The target is an ADP-ribosyl cyclase/cyclic ADP-ribose hydrolase from flowering plants (Mesangiospermae), possibly shown here as a single domain.

Target: MASTSTQKASSVTISHTYDVFLSFRGEDTRKNFTDHLYKNLDAYGICTFRDDEELEKGRDIAFDLSRAIEESKIFIVIFSKNYANSRWCLNELLKIIESMEEEGKIVLPIFYHVNPSDVRKQLGSYGDAFANHEKDADEEKKARIQKWRTALSKASNLSGWHIDEQ

Starting nanobody, the first reference: QVQLVESGGGLVQAGDSLRLSCAASGLTLGRSLSGWFRQAPGREREFVASIGIGSDNTYGTDSVKGRFAISRDNAKNTMYLQMNSLKPEDTAVYYCAALNFHRSANYGEYWGQGTQVTVSS

The structures and binding effects described here are computed, not measured; they are plausible, but they remain predictions.

## Tyr107Asp

Counting residues in order along each chain, Tyr107 lies in CDR3, the nanobody's longest variable loop. The model cannot place the reference reliably on the target, so this residue's contacts are unknown. What happens when its large aromatic ring gives way to a small, negatively charged side chain?

The swap is predicted to weaken binding, and the reference stays. The new design has no reliable placement either, so no contact explains the result.

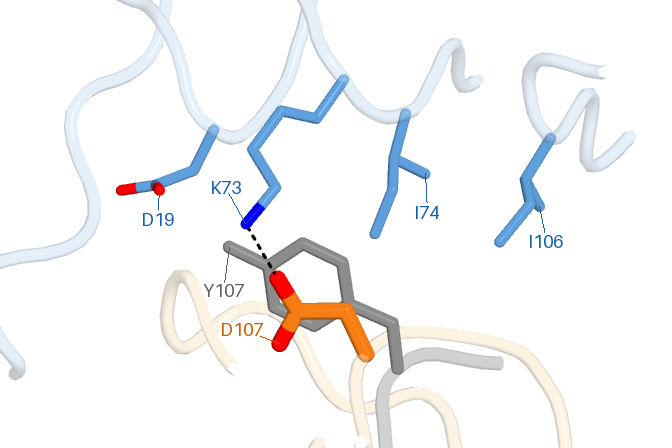
Tyr107Asp, with the old side chain in gray, the new one in orange and target residues Asp19, Lys73, Ile74 and Ile106 in blue. Dashes in these pictures mark polar contacts in a single prediction; a bond that most other predictions lack is treated as absent in the text.

## Gly30Ile, Ile53Asn, Ser55Asn and Ala105Leu

Can four swaps across three loops do better? Gly30Ile is in CDR1, Ile53Asn and Ser55Asn are in CDR2, and Ala105Leu is in CDR3. The contacts of all four old residues are still unknown.

This design comes out behind in the prediction, and none of its swaps is kept. Its placement is also uncertain, and with four changes made at once, none can be singled out for blame.

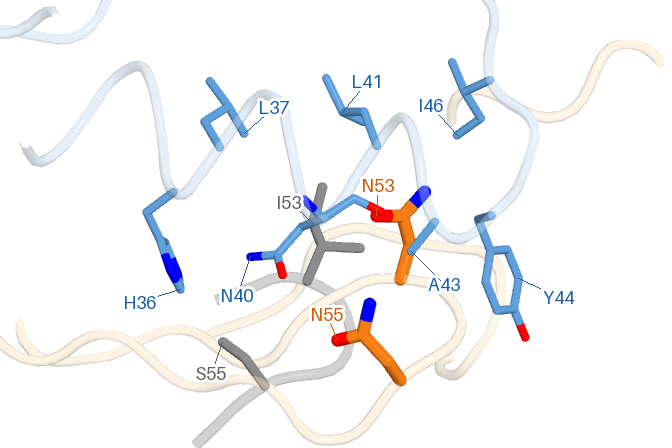
Ile53Asn and Ser55Asn, with target residues including Leu37, Asn40, Leu41 and Tyr44.

## Phe101Tyr

Phe101 sits in CDR3, its partners not yet known. Does adding a hydroxyl group to its ring help?

The swap is predicted to destabilize the complex, so phenylalanine stays. Without a dependable pose before or after, the contacts offer no explanation.

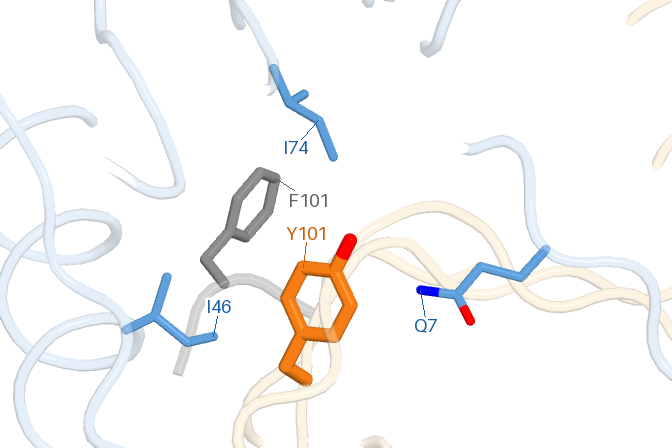
Phe101Tyr, with the old binder laid onto the new pose and target residues Gln7, Ile46 and Ile74.

## Glu109Leu

Glu109, near the end of CDR3, carries a negative charge, and its contacts in the reference are unknown. What if a greasy leucine replaces it?

The swap is predicted to strengthen binding, and the design becomes the new reference. Leu109 now rests against the target's Trp161. A likely reason is that leucine suits a large aromatic surface better than a charged side chain does.

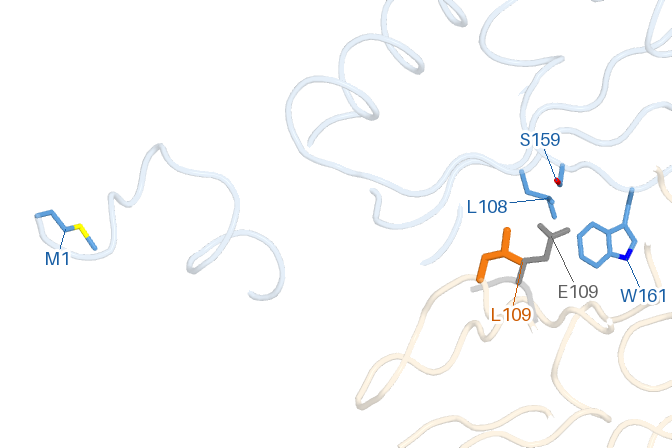
Glu109Leu, with target residues Met1, Leu108, Ser159 and Trp161.

## Arg31Lys, Ile53Val, Ser104Gly and Tyr107Arg

In the new reference, Arg31 (CDR1) and Ile53 (CDR2) both lie against the target's Tyr44. In CDR3, Ser104 has no steady contact, while Tyr107 covers the target's Lys73, Ile74 and Ile106. How does changing all four together turn out?

The design comes out far ahead in the prediction, and all four swaps carry forward. Arg107 forms a salt bridge with the target's Asp19 and still covers Lys73 and Ile74. Lys31 and Val53 stay on Tyr44, Val53 adds a backbone hydrogen bond to the target's Asn40, and the binder's Leu33 gains contact with the target's Leu108. The new charge pairing probably contributes, but this design alone cannot divide the credit.

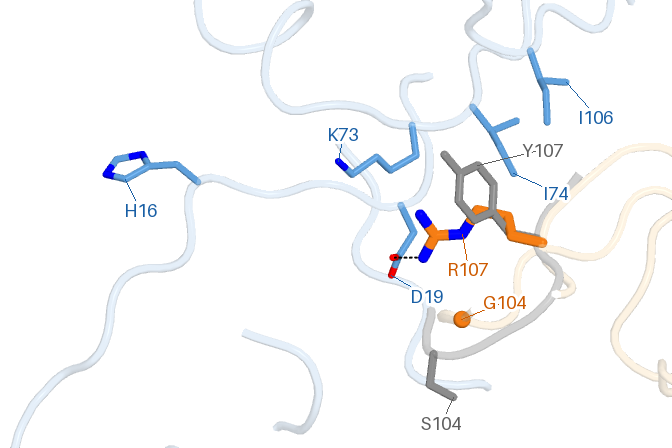
Tyr107Arg and Ser104Gly, with target residues including Asp19, Lys73, Ile74 and Ile106.

## Gly108Asn

Gly108, in CDR3, only grazes the target's Ile106. Is there a use for a larger, polar side chain here?

Binding is predicted to weaken greatly, so glycine stays. Asn108 makes the same slight contact, but the binder's Leu33 loses its hold on the target's Leu108. Perhaps the added bulk disturbs the fit, though the local contacts don't show it.

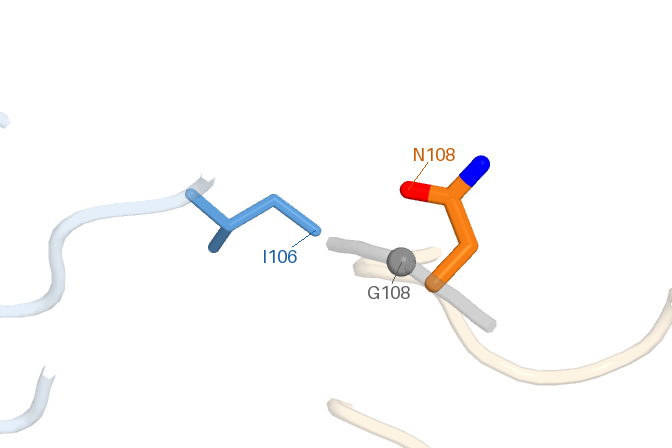
Gly108Asn, with target residue Ile106.

## Arg107Lys

Arg107 pairs with the target's Asp19 and covers Lys73 and Ile74. Will lysine, which is also positively charged, serve as well?

It is predicted to destabilize the complex severely, and arginine stays. The model no longer finds a reliable placement. Positive charge alone seems not to be enough; arginine's larger charged group may matter.

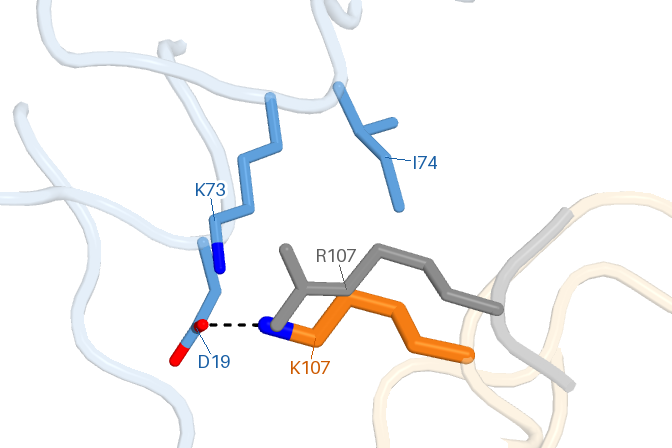
Arg107Lys, with target residues Asp19, Lys73 and Ile74.

## Lys31Ala, Ser50Gly, Leu99Gln and Leu109Phe

In the reference, Lys31 (CDR1) touches the target's Tyr44, while Ser50 (CDR2) and Leu109 (CDR3) touch its Trp161. Leu99 (CDR3) sits against its Ile74 and Leu108. Can all four be exchanged?

The design comes out far behind in the prediction, and the reference is unchanged. The reliable pose is lost. Putting polar glutamine where leucine met greasy residues may hurt, but the four effects cannot be separated.

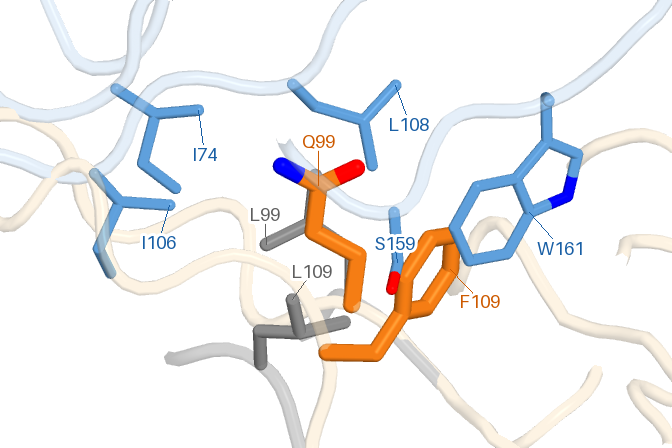
Leu99Gln and Leu109Phe, with the variant laid onto the earlier design's pose and target residues including Ile74, Leu108 and Trp161.

## Phe101Val

Phe101 now has a clear place, against the target's Val20, Leu41, Ile46 and Ile76. Could a smaller greasy residue fill the same space?

The swap is predicted to weaken binding by a wide margin, so phenylalanine stays. Val101 reaches Val20, Ile46 and Ile74 but loses Leu41 and Ile76. Elsewhere, Leu33 lets go of the target's Leu108 and Val53 loses its hydrogen bond to Asn40, while the binder's Asp62 gains a backbone hydrogen bond to the target's Asp164. Valine is probably too small to fill this greasy pocket.

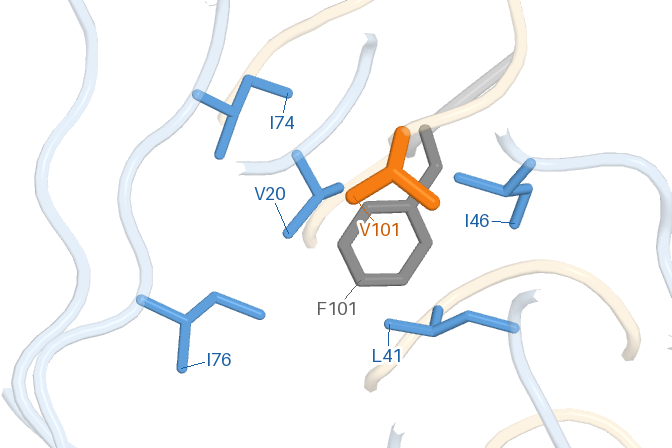
Phe101Val, with target residues Val20, Leu41, Ile46, Ile74 and Ile76.

## Arg103Lys

Arg103, in CDR3, lies against the target's Asp19 and forms a salt bridge with it. Does lysine do the same job?

It is predicted to destabilize the complex, though not drastically, and arginine stays. Lys103 keeps both the contact and the salt bridge, and the binder's His102 even gains contact with the target's Ile46. The contacts therefore don't explain the loss.

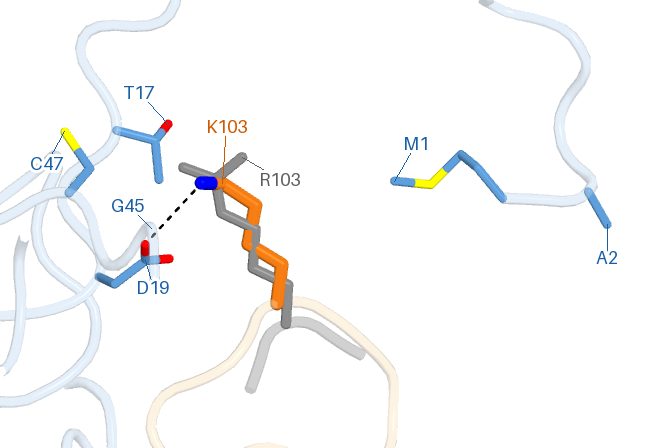
Arg103Lys, with target residues including Thr17, Asp19 and Cys47.

## Gly30Met

Gly30, in CDR1, has only a slight contact with the target's Tyr44. What does a long, greasy side chain add?

This design comes out ahead in the prediction and becomes the new reference. Met30 itself touches Tyr44 no more than glycine did. The gains are in CDR3, where Phe101 reaches the target's Ile74 and His102 reaches Tyr44 and Ile46. Methionine may favor this arrangement indirectly, but the contacts don't show how.

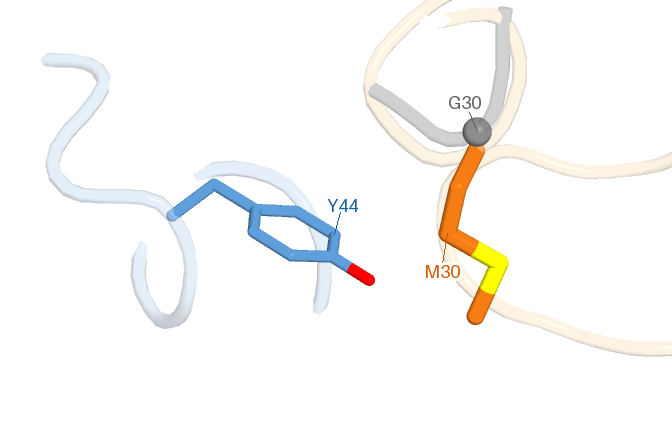
Gly30Met, with target residue Tyr44.

## Ser34Asn, Thr58Ala, Leu99Phe and Arg107Lys

In the reference, Ser34 (CDR1) makes a backbone hydrogen bond to the target's Trp161, and Thr58 (CDR2) brushes its Gln166. In CDR3, Leu99 covers Ile74 and Leu108, and Arg107 pairs with Asp19 beside Lys73 and Ile74. Does the set improve on them?

Binding is predicted to drop sharply, and none of the swaps is adopted. Asn34 keeps the backbone bond and Phe99 adds Ile106, but Ala58 loses its contact and Lys107 touches only Ile74. Contacts from the binder's Leu33, Phe37 and Val53 also disappear. The missing salt bridge is a plausible part of the cause, not a proven one.

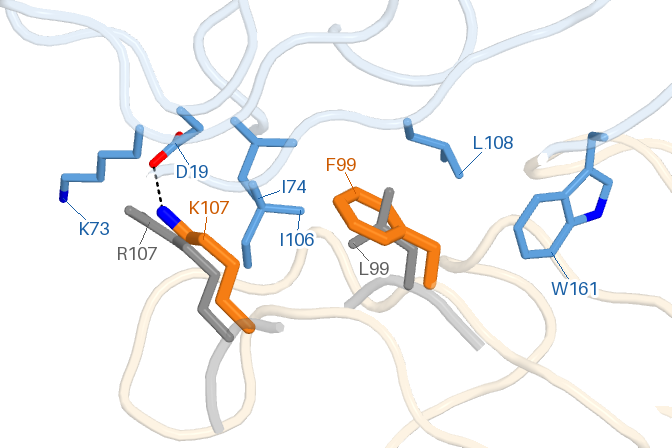
Leu99Phe and Arg107Lys, with target residues including Asp19, Ile74, Ile106 and Leu108.

## Arg103Leu

Arg103 still pairs with the target's Asp19. What if its charge is removed but much of its length is kept?

The swap is predicted to destabilize the complex severely, so arginine stays. Leu103 still lies against Asp19 but cannot form a salt bridge. Phe101 also loses Ile74, and His102 loses Tyr44. An uncharged side chain is probably a poor partner for an acid.

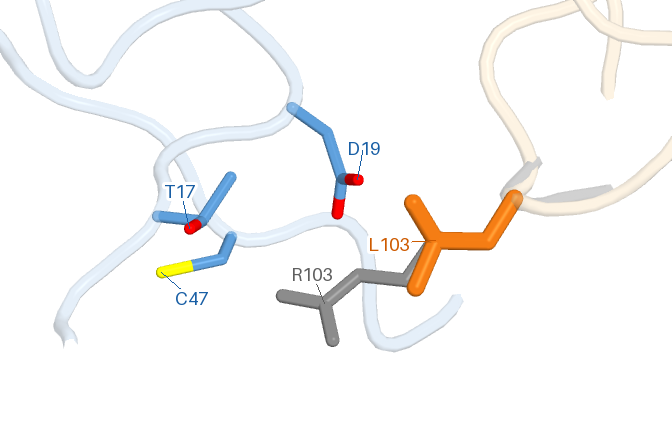
Arg103Leu, with target residues Thr17, Asp19 and Cys47.

## Arg107Tyr

Tyrosine stood at position 107 in the starting design. Can it return now, in place of the arginine that pairs with the target's Asp19 and covers Lys73 and Ile74?

The design falls far behind in the prediction, and arginine stays. Tyr107 still covers Lys73 and Ile74, but the salt bridge is gone, as are Phe101's contact with Ile74 and His102's with Tyr44 and Ile46. Losing the charge pairing is the likeliest reason.

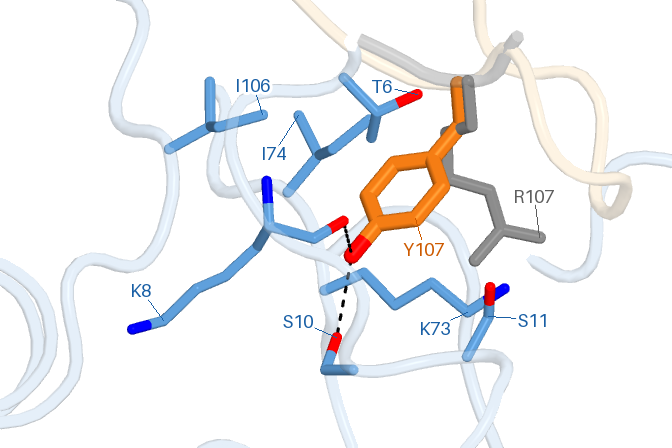
Arg107Tyr, with the old binder laid onto the new pose and target residues including Lys73, Ile74 and Ile106.

## Leu33Val

Leu33, in CDR1, lies against the target's Leu108 and Trp161. Is a slightly shorter greasy side chain enough?

Binding is predicted to weaken greatly, and leucine stays. No reliable placement remains. Valine may simply be too short to fill the space.

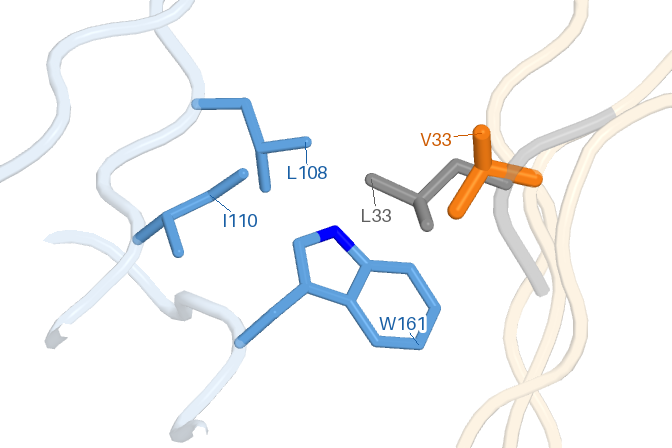
Leu33Val, with target residues Leu108, Ile110 and Trp161.

## Gly35Asn

Gly35, in CDR1, lightly touches the target's Trp161. Can this spot take a larger, polar side chain?

The swap is predicted to destabilize the complex by a large margin, so glycine stays. The dependable pose disappears, perhaps because there is little room for added bulk.

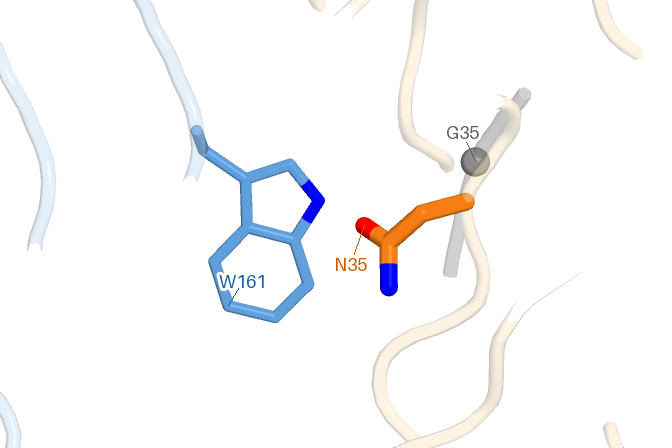
Gly35Asn, with target residue Trp161.

## Leu33Met

Leu33 still covers the target's Leu108 and Trp161. How does methionine, longer but also greasy, compare?

The two come out level in the prediction, and leucine stays in the reference. Met33 keeps both contacts and adds the target's Leu37 and Ile110. Its similar size and greasy character probably explain why it is tolerated, although the extra contacts bring no predicted gain.

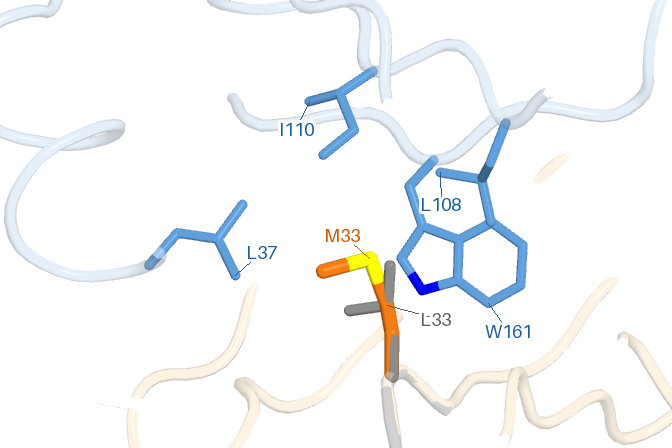
Leu33Met, with target residues Leu37, Leu108, Ile110 and Trp161.

## The best design

The best design overall is the one completed by Gly30Met. It also carries Arg31Lys, Ile53Val, Ser104Gly, Tyr107Arg and Glu109Leu, and is predicted to bind far more strongly than the start.

Final nanobody: QVQLVESGGGLVQAGDSLRLSCAASGLTLMKSLSGWFRQAPGREREFVASIGVGSDNTYGTDSVKGRFAISRDNAKNTMYLQMNSLKPEDTAVYYCAALNFHRGANRGLYWGQGTQVTVSS

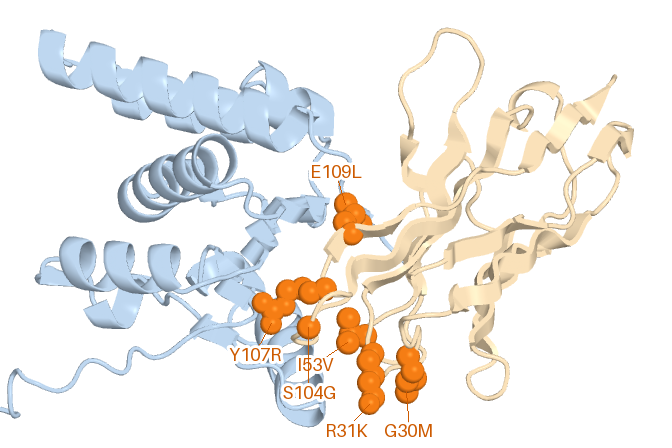
The whole final complex, with the target in pale blue, the binder in pale orange and the side chains that differ from the start as orange spheres.

## What this target wants from a binder

The predictions favor a CDR3 that combines greasy contact with positive charge. Position 107 needs arginine, to pair with the target's Asp19 beside Lys73 and Ile74: lysine and tyrosine each fall far behind on their own. Position 103 also favors arginine; lysine costs something, and uncharged leucine costs much more.

Around these charges, the target offers greasy and aromatic surface. Phenylalanine suits position 101, where valine does much worse and tyrosine lost ground in the starting design. Position 33 accepts leucine or methionine but not the shorter valine. Leucine at 109 beats glutamate against Trp161. Leucine at 99 also looks well placed, though its replacements were tried only alongside other swaps.

Glycine is favored over asparagine at 35 and 108, so added bulk and polarity are best avoided there. At 30, methionine beats glycine, for reasons the contacts leave open. Lys31, Val53 and Gly104 arrived together with Arg107, so their separate worth is unknown.